Biochemist: The target is a bacterial SnoaL-like domain-containing protein: MTAPSKSPLQVVQAQLDAYNAKDIEALLLAYAPDAEQYTLHGALLARGQEQMRERFLVRFGEPDLHARLLNRTVMANVVVDYELITRNFPEGVGTVEMICVYEVAEERIRKASFAVGATRMNTRP

The starting nanobody is: EVQLVESGGGVVQPGGSLRLSCAASGFTVSSYLMYWYRQAAGIERELIAAITSTGIIYYVDSVKGRFTISRDNSENTMYLQMNSLRAEDTGLYYCARYEKRGDSFDERSLKIWGQGTLVTVSS

Predicted starting complex, target first:
Amino acid sequence: MTAPSKSPLQVVQAQLDAYNAKDIEALLLAYAPDAEQYTLHGALLARGQEQMRERFLVRFGEPDLHARLLNRTVMANVVVDYELITRNFPEGVGTVEMICVYEVAEERIRKASFAVGATRMNTRP
Amino acid sequence: EVQLVESGGGVVQPGGSLRLSCAASGFTVSSYLMYWYRQAAGIERELIAAITSTGIIYYVDSVKGRFTISRDNSENTMYLQMNSLRAEDTGLYYCARYEKRGDSFDERSLKIWGQGTLVTVSS
């Protein structure tokens, strides 16, 4: 082996780091070419690099975008991240909670499922 | 009303250059994810370049190093500088703006399109 293989944890960490750096090329490299993104209840959000790229580029237009990892659980090839994401909403800067479930194979994310939780605006007195 | 009007297309020899313009009205170009697409005869439109409101830029591999996307906020116009043009760059070029949907579960991204400008690369 000329280079170390990446564990599911390392793959998902690389995805998070690329997201926070707004590095679209590094972010997409963490995903398989045919990877899929879903809601937690199974609705398809994106299939493949082109659709995922568009979704990420929309988010990268938000200047305060940042995903803070609050908790991570790893079970075999599955990684579950609990995140607090700073967003630029029309009303101002706020945060949203998210659960992200990643299935990793061959050192790439094959499927990701997302549950969107509570939203809180930072501008409330 | 939101409108996009492309201009700057024409006939050019291989190796030549063109600059396309996408003049916008009804919105501020720098506030949206904006795109350039092209369509060769008999083929579906393909994304070739995009720029976000924060200036993150994407190019498809076939145009990297030859095409440059930019915008001028004083003219409310996005540009595509096309250098080192090849025969396979021939096609109808469209600009587009991301159309936001209000619900995270209604996920097809829509676009507001211009009418296109024709680029022909021929010797």

Structural biologist: Every structure and outcome here is computed rather than measured.

Biochemist: How does the binder mutation Y98A look for binding?

Structural biologist: Poor; predicted binding deteriorates sharply. Y98 in CDR3 rests against the target's V58. Alanine removes the ring, probably giving up that hydrophobic contact, and the variant cannot be placed reliably. The starting design remains the incumbent, which each variant builds on until one beats it.

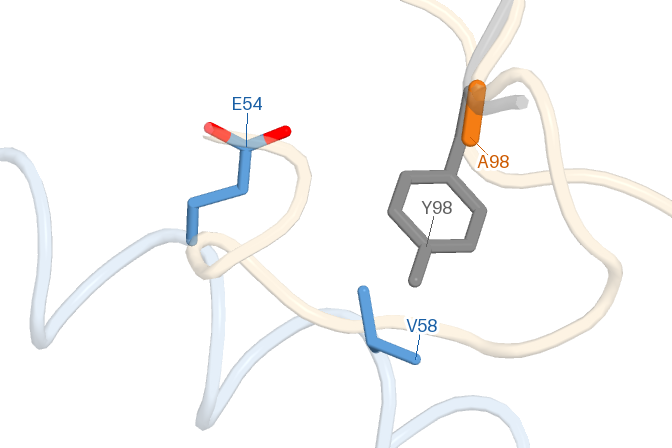
Y98A is overlaid on the incumbent's pose near target E54 and V58, with the old side chain gray, the new one orange and target residues blue. Here and below, any dashes link polar atoms that lie close in one sampled model; some don't hold up in repeat predictions, and the text doesn't count them.

Biochemist: I'm worried Y58R might wreck binding. Should I be?

Structural biologist: Yes, binding is predicted to worsen greatly. Y58 in CDR2 lies against the target's R53 and hydrogen-bonds to it. Arginine would plausibly repel that positive neighbour, though the variant's own contacts are uncertain.

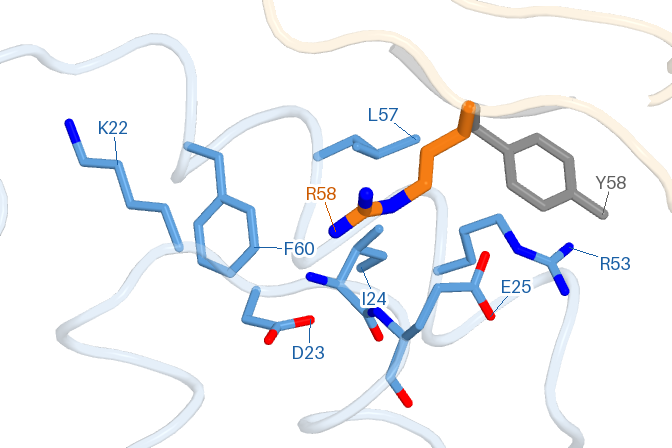
Y58R is overlaid on the incumbent's pose near target E25, R53 and L57.

Biochemist: Verdict on E99D+E107S+K111Y?

Structural biologist: Strongly detrimental in the prediction, with no dependable binding geometry. The binder's E99 has no steady partner, but E107 and K111 form salt bridges with target R55 and E54, respectively. Losing those charge pairs may be responsible, but the mutations' effects cannot be separated.

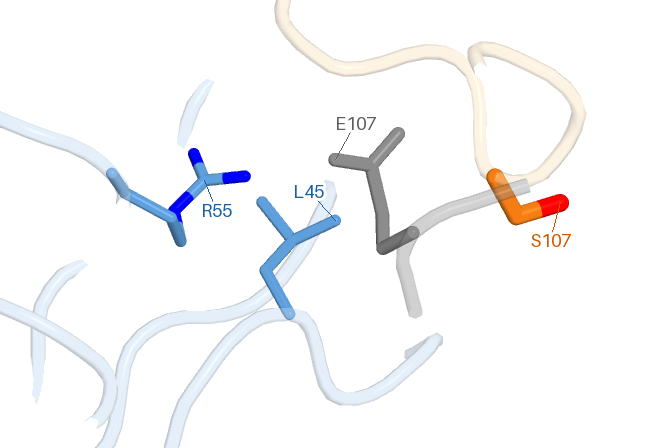
E107S is shown with target L45 and R55.

Biochemist: How does S104I look for binding?

Structural biologist: Poor; modelled binding falls steeply. S104 in CDR3 only grazes the target's L45, and the isoleucine variant has no clear placement. So slight a contact doesn't explain the loss.

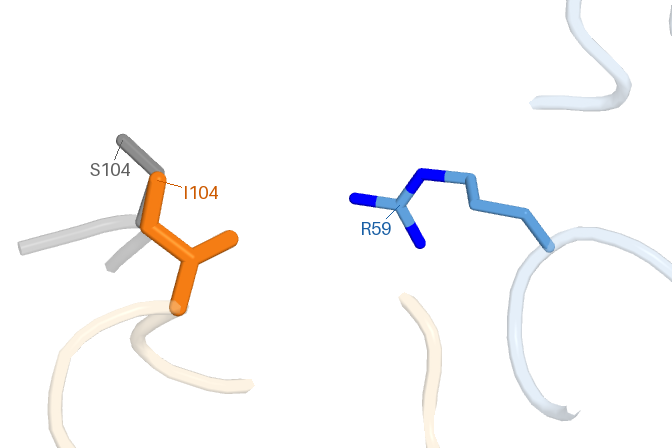
S104I is shown with target R59.

Biochemist: Should I worry about T52S+S53K+Y58T?

Structural biologist: Yes, binding is expected to be much weaker. In CDR2, T52 sits against target L57, S53 hydrogen-bonds to the backbone of target G61, and Y58 engages target R53. Trimming T52 and Y58 while adding a long lysine could disturb any of these, and the new arrangement is unresolved.

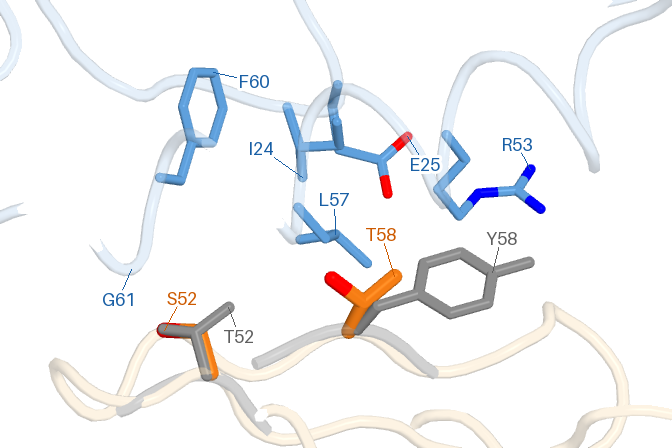
Y58T and T52S are overlaid on the incumbent's pose near target R53, L57 and G61.

Biochemist: Verdict on L33S+T52P+Y58L?

Structural biologist: Very detrimental to predicted binding, leaving no trustworthy pose. L33 in CDR1 covers the target's L57 and V58, a greasy patch that serine should suit poorly. Proline may distort CDR2, and leucine cannot keep tyrosine's hydrogen bond to target R53. Any of these could contribute.

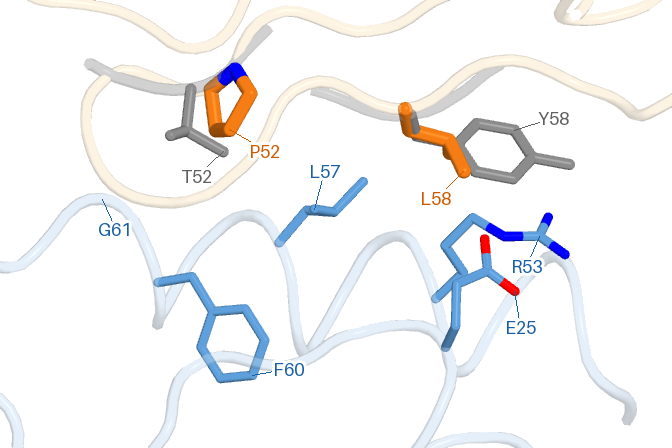
Y58L and T52P are overlaid on the incumbent's pose near target R53, L57 and F60.

Biochemist: How does I56V look for binding?

Structural biologist: Promising: predicted binding improves greatly, and this becomes the incumbent. In CDR2, both isoleucine and valine nestle against the target's K22 and F60, so the contacts alone don't explain the gain. Valine keeps the branched hydrophobic shape with one carbon fewer, and perhaps fits more comfortably.

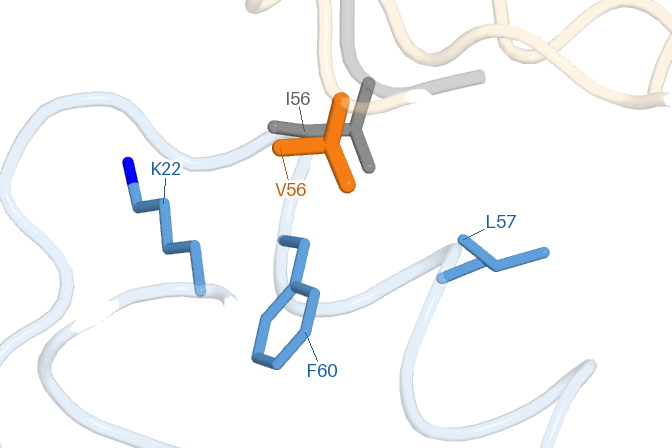
I56V is shown with target K22, L57 and F60.

Biochemist: I'm worried S30R+S31Y+K111Y might wreck binding. Should I be?

Structural biologist: Yes, it is predicted to bind far worse than the I56V incumbent, with no settled orientation. Neither CDR1 serine touches the target steadily, whereas K111Y removes the salt bridge to target E54. Both variants containing K111Y fare badly, which suggests the lysine matters, but neither isolates it.

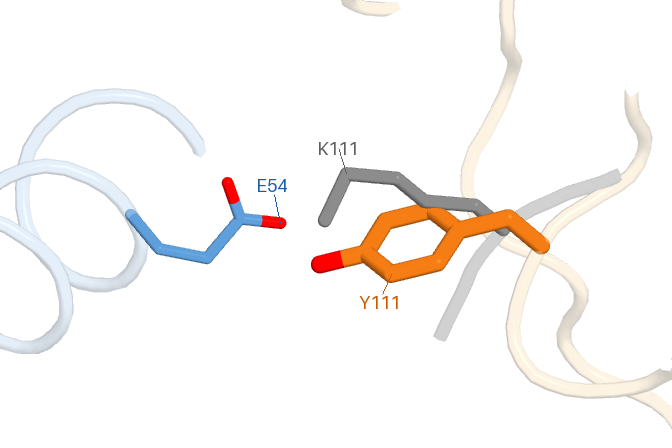
K111Y is overlaid on the incumbent's pose near target E54.

Biochemist: Verdict on S104D?

Structural biologist: Neutral in the prediction, so it isn't kept. The incumbent's S104 has no steady contact. Aspartate brushes the target's R59, R87 and F89, while the binder's F105 gains contact with target V116. Nearby arginines may explain why aspartate is tolerated where isoleucine is not, though those variants have different parents.

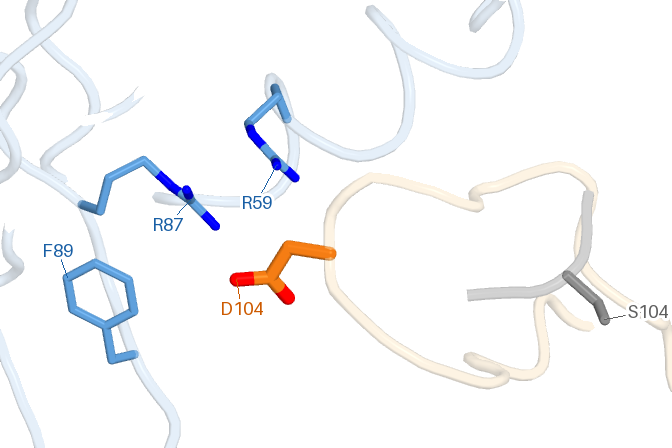
S104D is shown near target R59, R87 and F89, with the incumbent overlaid on the new pose.

Biochemist: How does T54D look for binding?

Structural biologist: Poor; computed binding deteriorates badly, and the complex becomes uncertain. T54 in CDR2 hydrogen-bonds to the backbone of target F60 and fits against G61 and P63. Aspartate lacks threonine's hydroxyl donor and methyl group, and its charge may be unwelcome near the target's E62.

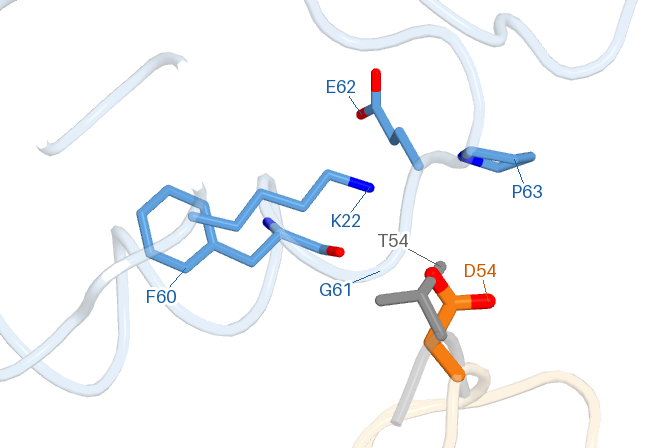
T54D is shown with target F60, G61, E62 and P63.

Biochemist: Should I worry about T52V+V56Q+F105K?

Structural biologist: Yes, predicted binding is much worse, with no reliable docking. The binder loses a hydroxyl beside target L57, and puts a longer, polar glutamine where V56 meets target K22 and F60. Its F105 only skims target L45 and Q51, so the CDR2 mutations seem likelier causes, though none is isolated.

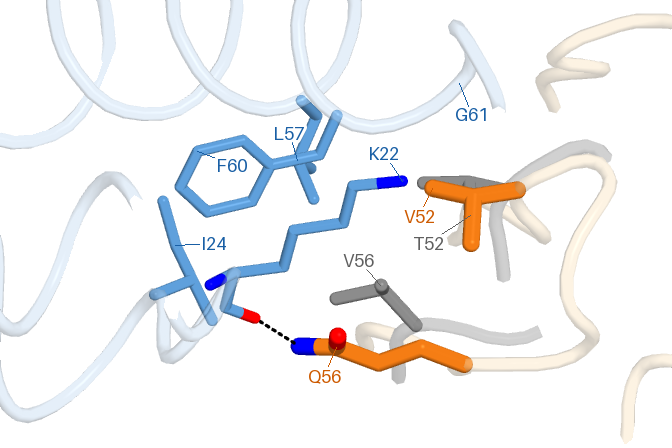
T52V and V56Q are shown with target K22, L57 and F60.

Biochemist: Verdict on S53L?

Structural biologist: Highly detrimental to modelled binding. Leucine still touches the target's G61 but loses serine's hydrogen bond to its backbone. Elsewhere, binder F105 gains contact with target V116, and binder E107 forms a salt bridge with target R59. These apparently cannot make up for losing a small, polar side chain here.

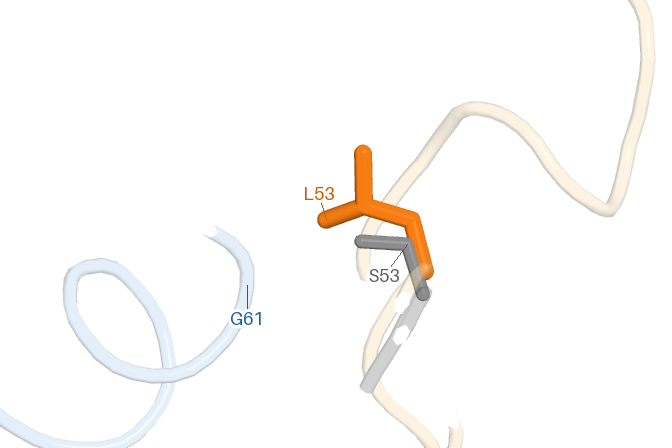
S53L is shown with target G61.

Biochemist: How does E107I look for binding?

Structural biologist: Unremarkable, with predicted binding about unchanged. The binder's E107 pairs with target R55 in the starting design, but in the incumbent it sits near the negative E50 and E54 of the target. Isoleucine removes that like-charge encounter and leans on target Q51, yet brings no clear benefit. I56V remains the incumbent.

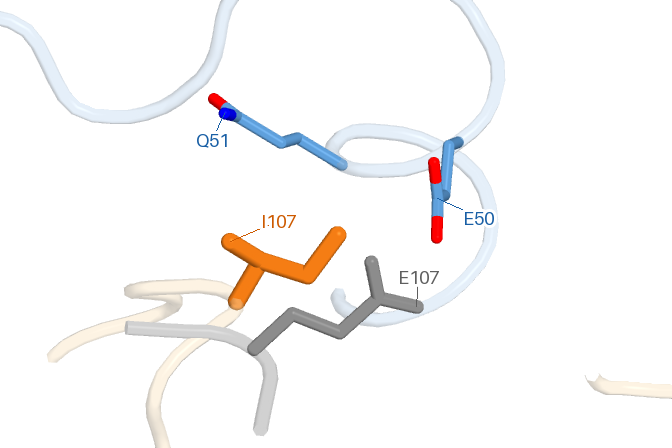
E107I is shown with target E50 and Q51.

Biochemist: I'm worried G55D+E107I+R108N might wreck binding. Should I be?

Structural biologist: No, it is predicted to enhance it, and all three join I56V in the incumbent. Position 55 in CDR2 has no steady contact before or after. In CDR3, I107 replaces the glutamate near target E50 and E54 and settles against target L44, A46 and Q51. N108 hydrogen-bonds to that same Q51, whereas R108 has no steady partner.

Packing against target E54 also passes from binder Y35 to Y98, and binder R101 approaches the like-charged target R55. Since E107I alone is neutral, the gain seems to need at least one companion mutation, perhaps by reseating CDR3.

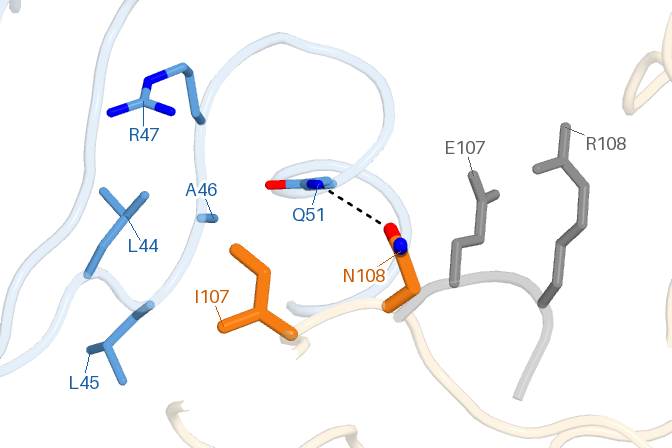
E107I and R108N are shown near target L44, A46 and Q51, with the earlier binder overlaid on the new pose.

Biochemist: Verdict on Y35K?

Structural biologist: Severely detrimental in the prediction, so the incumbent stands. Y35 in CDR1 hydrogen-bonds to target E54, and lysine makes a salt bridge instead. Binder R101 moves away from target R55, but I107 and N108 both lose their hold on target Q51. The new charge pair may come at the cost of CDR3's fit.

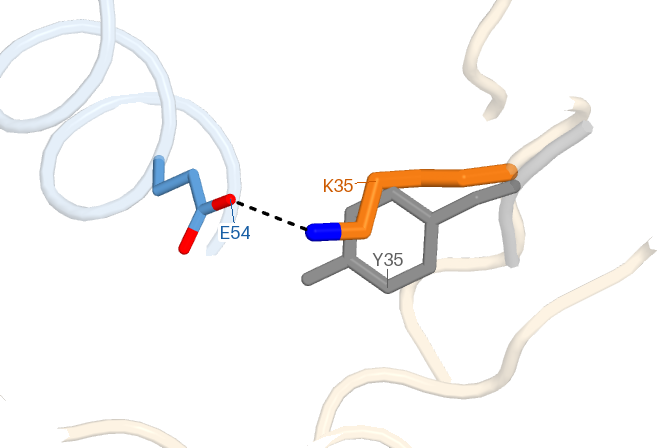
Y35K is shown with target E54.

Biochemist: Which design ranks best overall?

Structural biologist: G55D+I56V+E107I+R108N, which has a confidently modelled interface and is predicted to bind far better than the start: EVQLVESGGGVVQPGGSLRLSCAASGFTVSSYLMYWYRQAAGIERELIAAITSTDVIYYVDSVKGRFTISRDNSENTMYLQMNSLRAEDTGLYYCARYEKRGDSFDINSLKIWGQGTLVTVSS

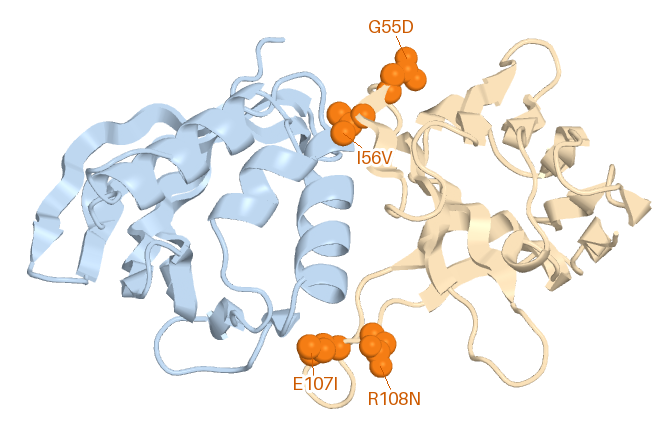
The whole final complex is shown with the target pale blue, the binder pale orange and the side chains that differ from the start as orange spheres.

Biochemist: What does this target want from a binder?

Structural biologist: The predictions favor nonpolar cover for the target's helical L57 and V58, supplied by binder L33, T52 and Y98. In CDR2 they favor small hydroxyl side chains at 53 and 54 to bond with the target backbone, compact valine at 56 against target K22 and F60, and tyrosine at 58 against target R53.

Target E54 takes hydrogen bonds from binder Y35 and S109 and a salt bridge from K111, while framework K64 pairs with target E25, although S109 and K64 are never varied. Hydrophobic I107 and polar N108 around target Q51 are favored as a set with D55.

The predictions disfavor removing the binder's ring at 98, replacing its tyrosines at 35 or 58 with positive residues, adding hydrophobic bulk at 53 or 104, and placing a negative charge at 54. A new salt bridge is no guarantee of better predicted binding when existing contacts are lost along with it.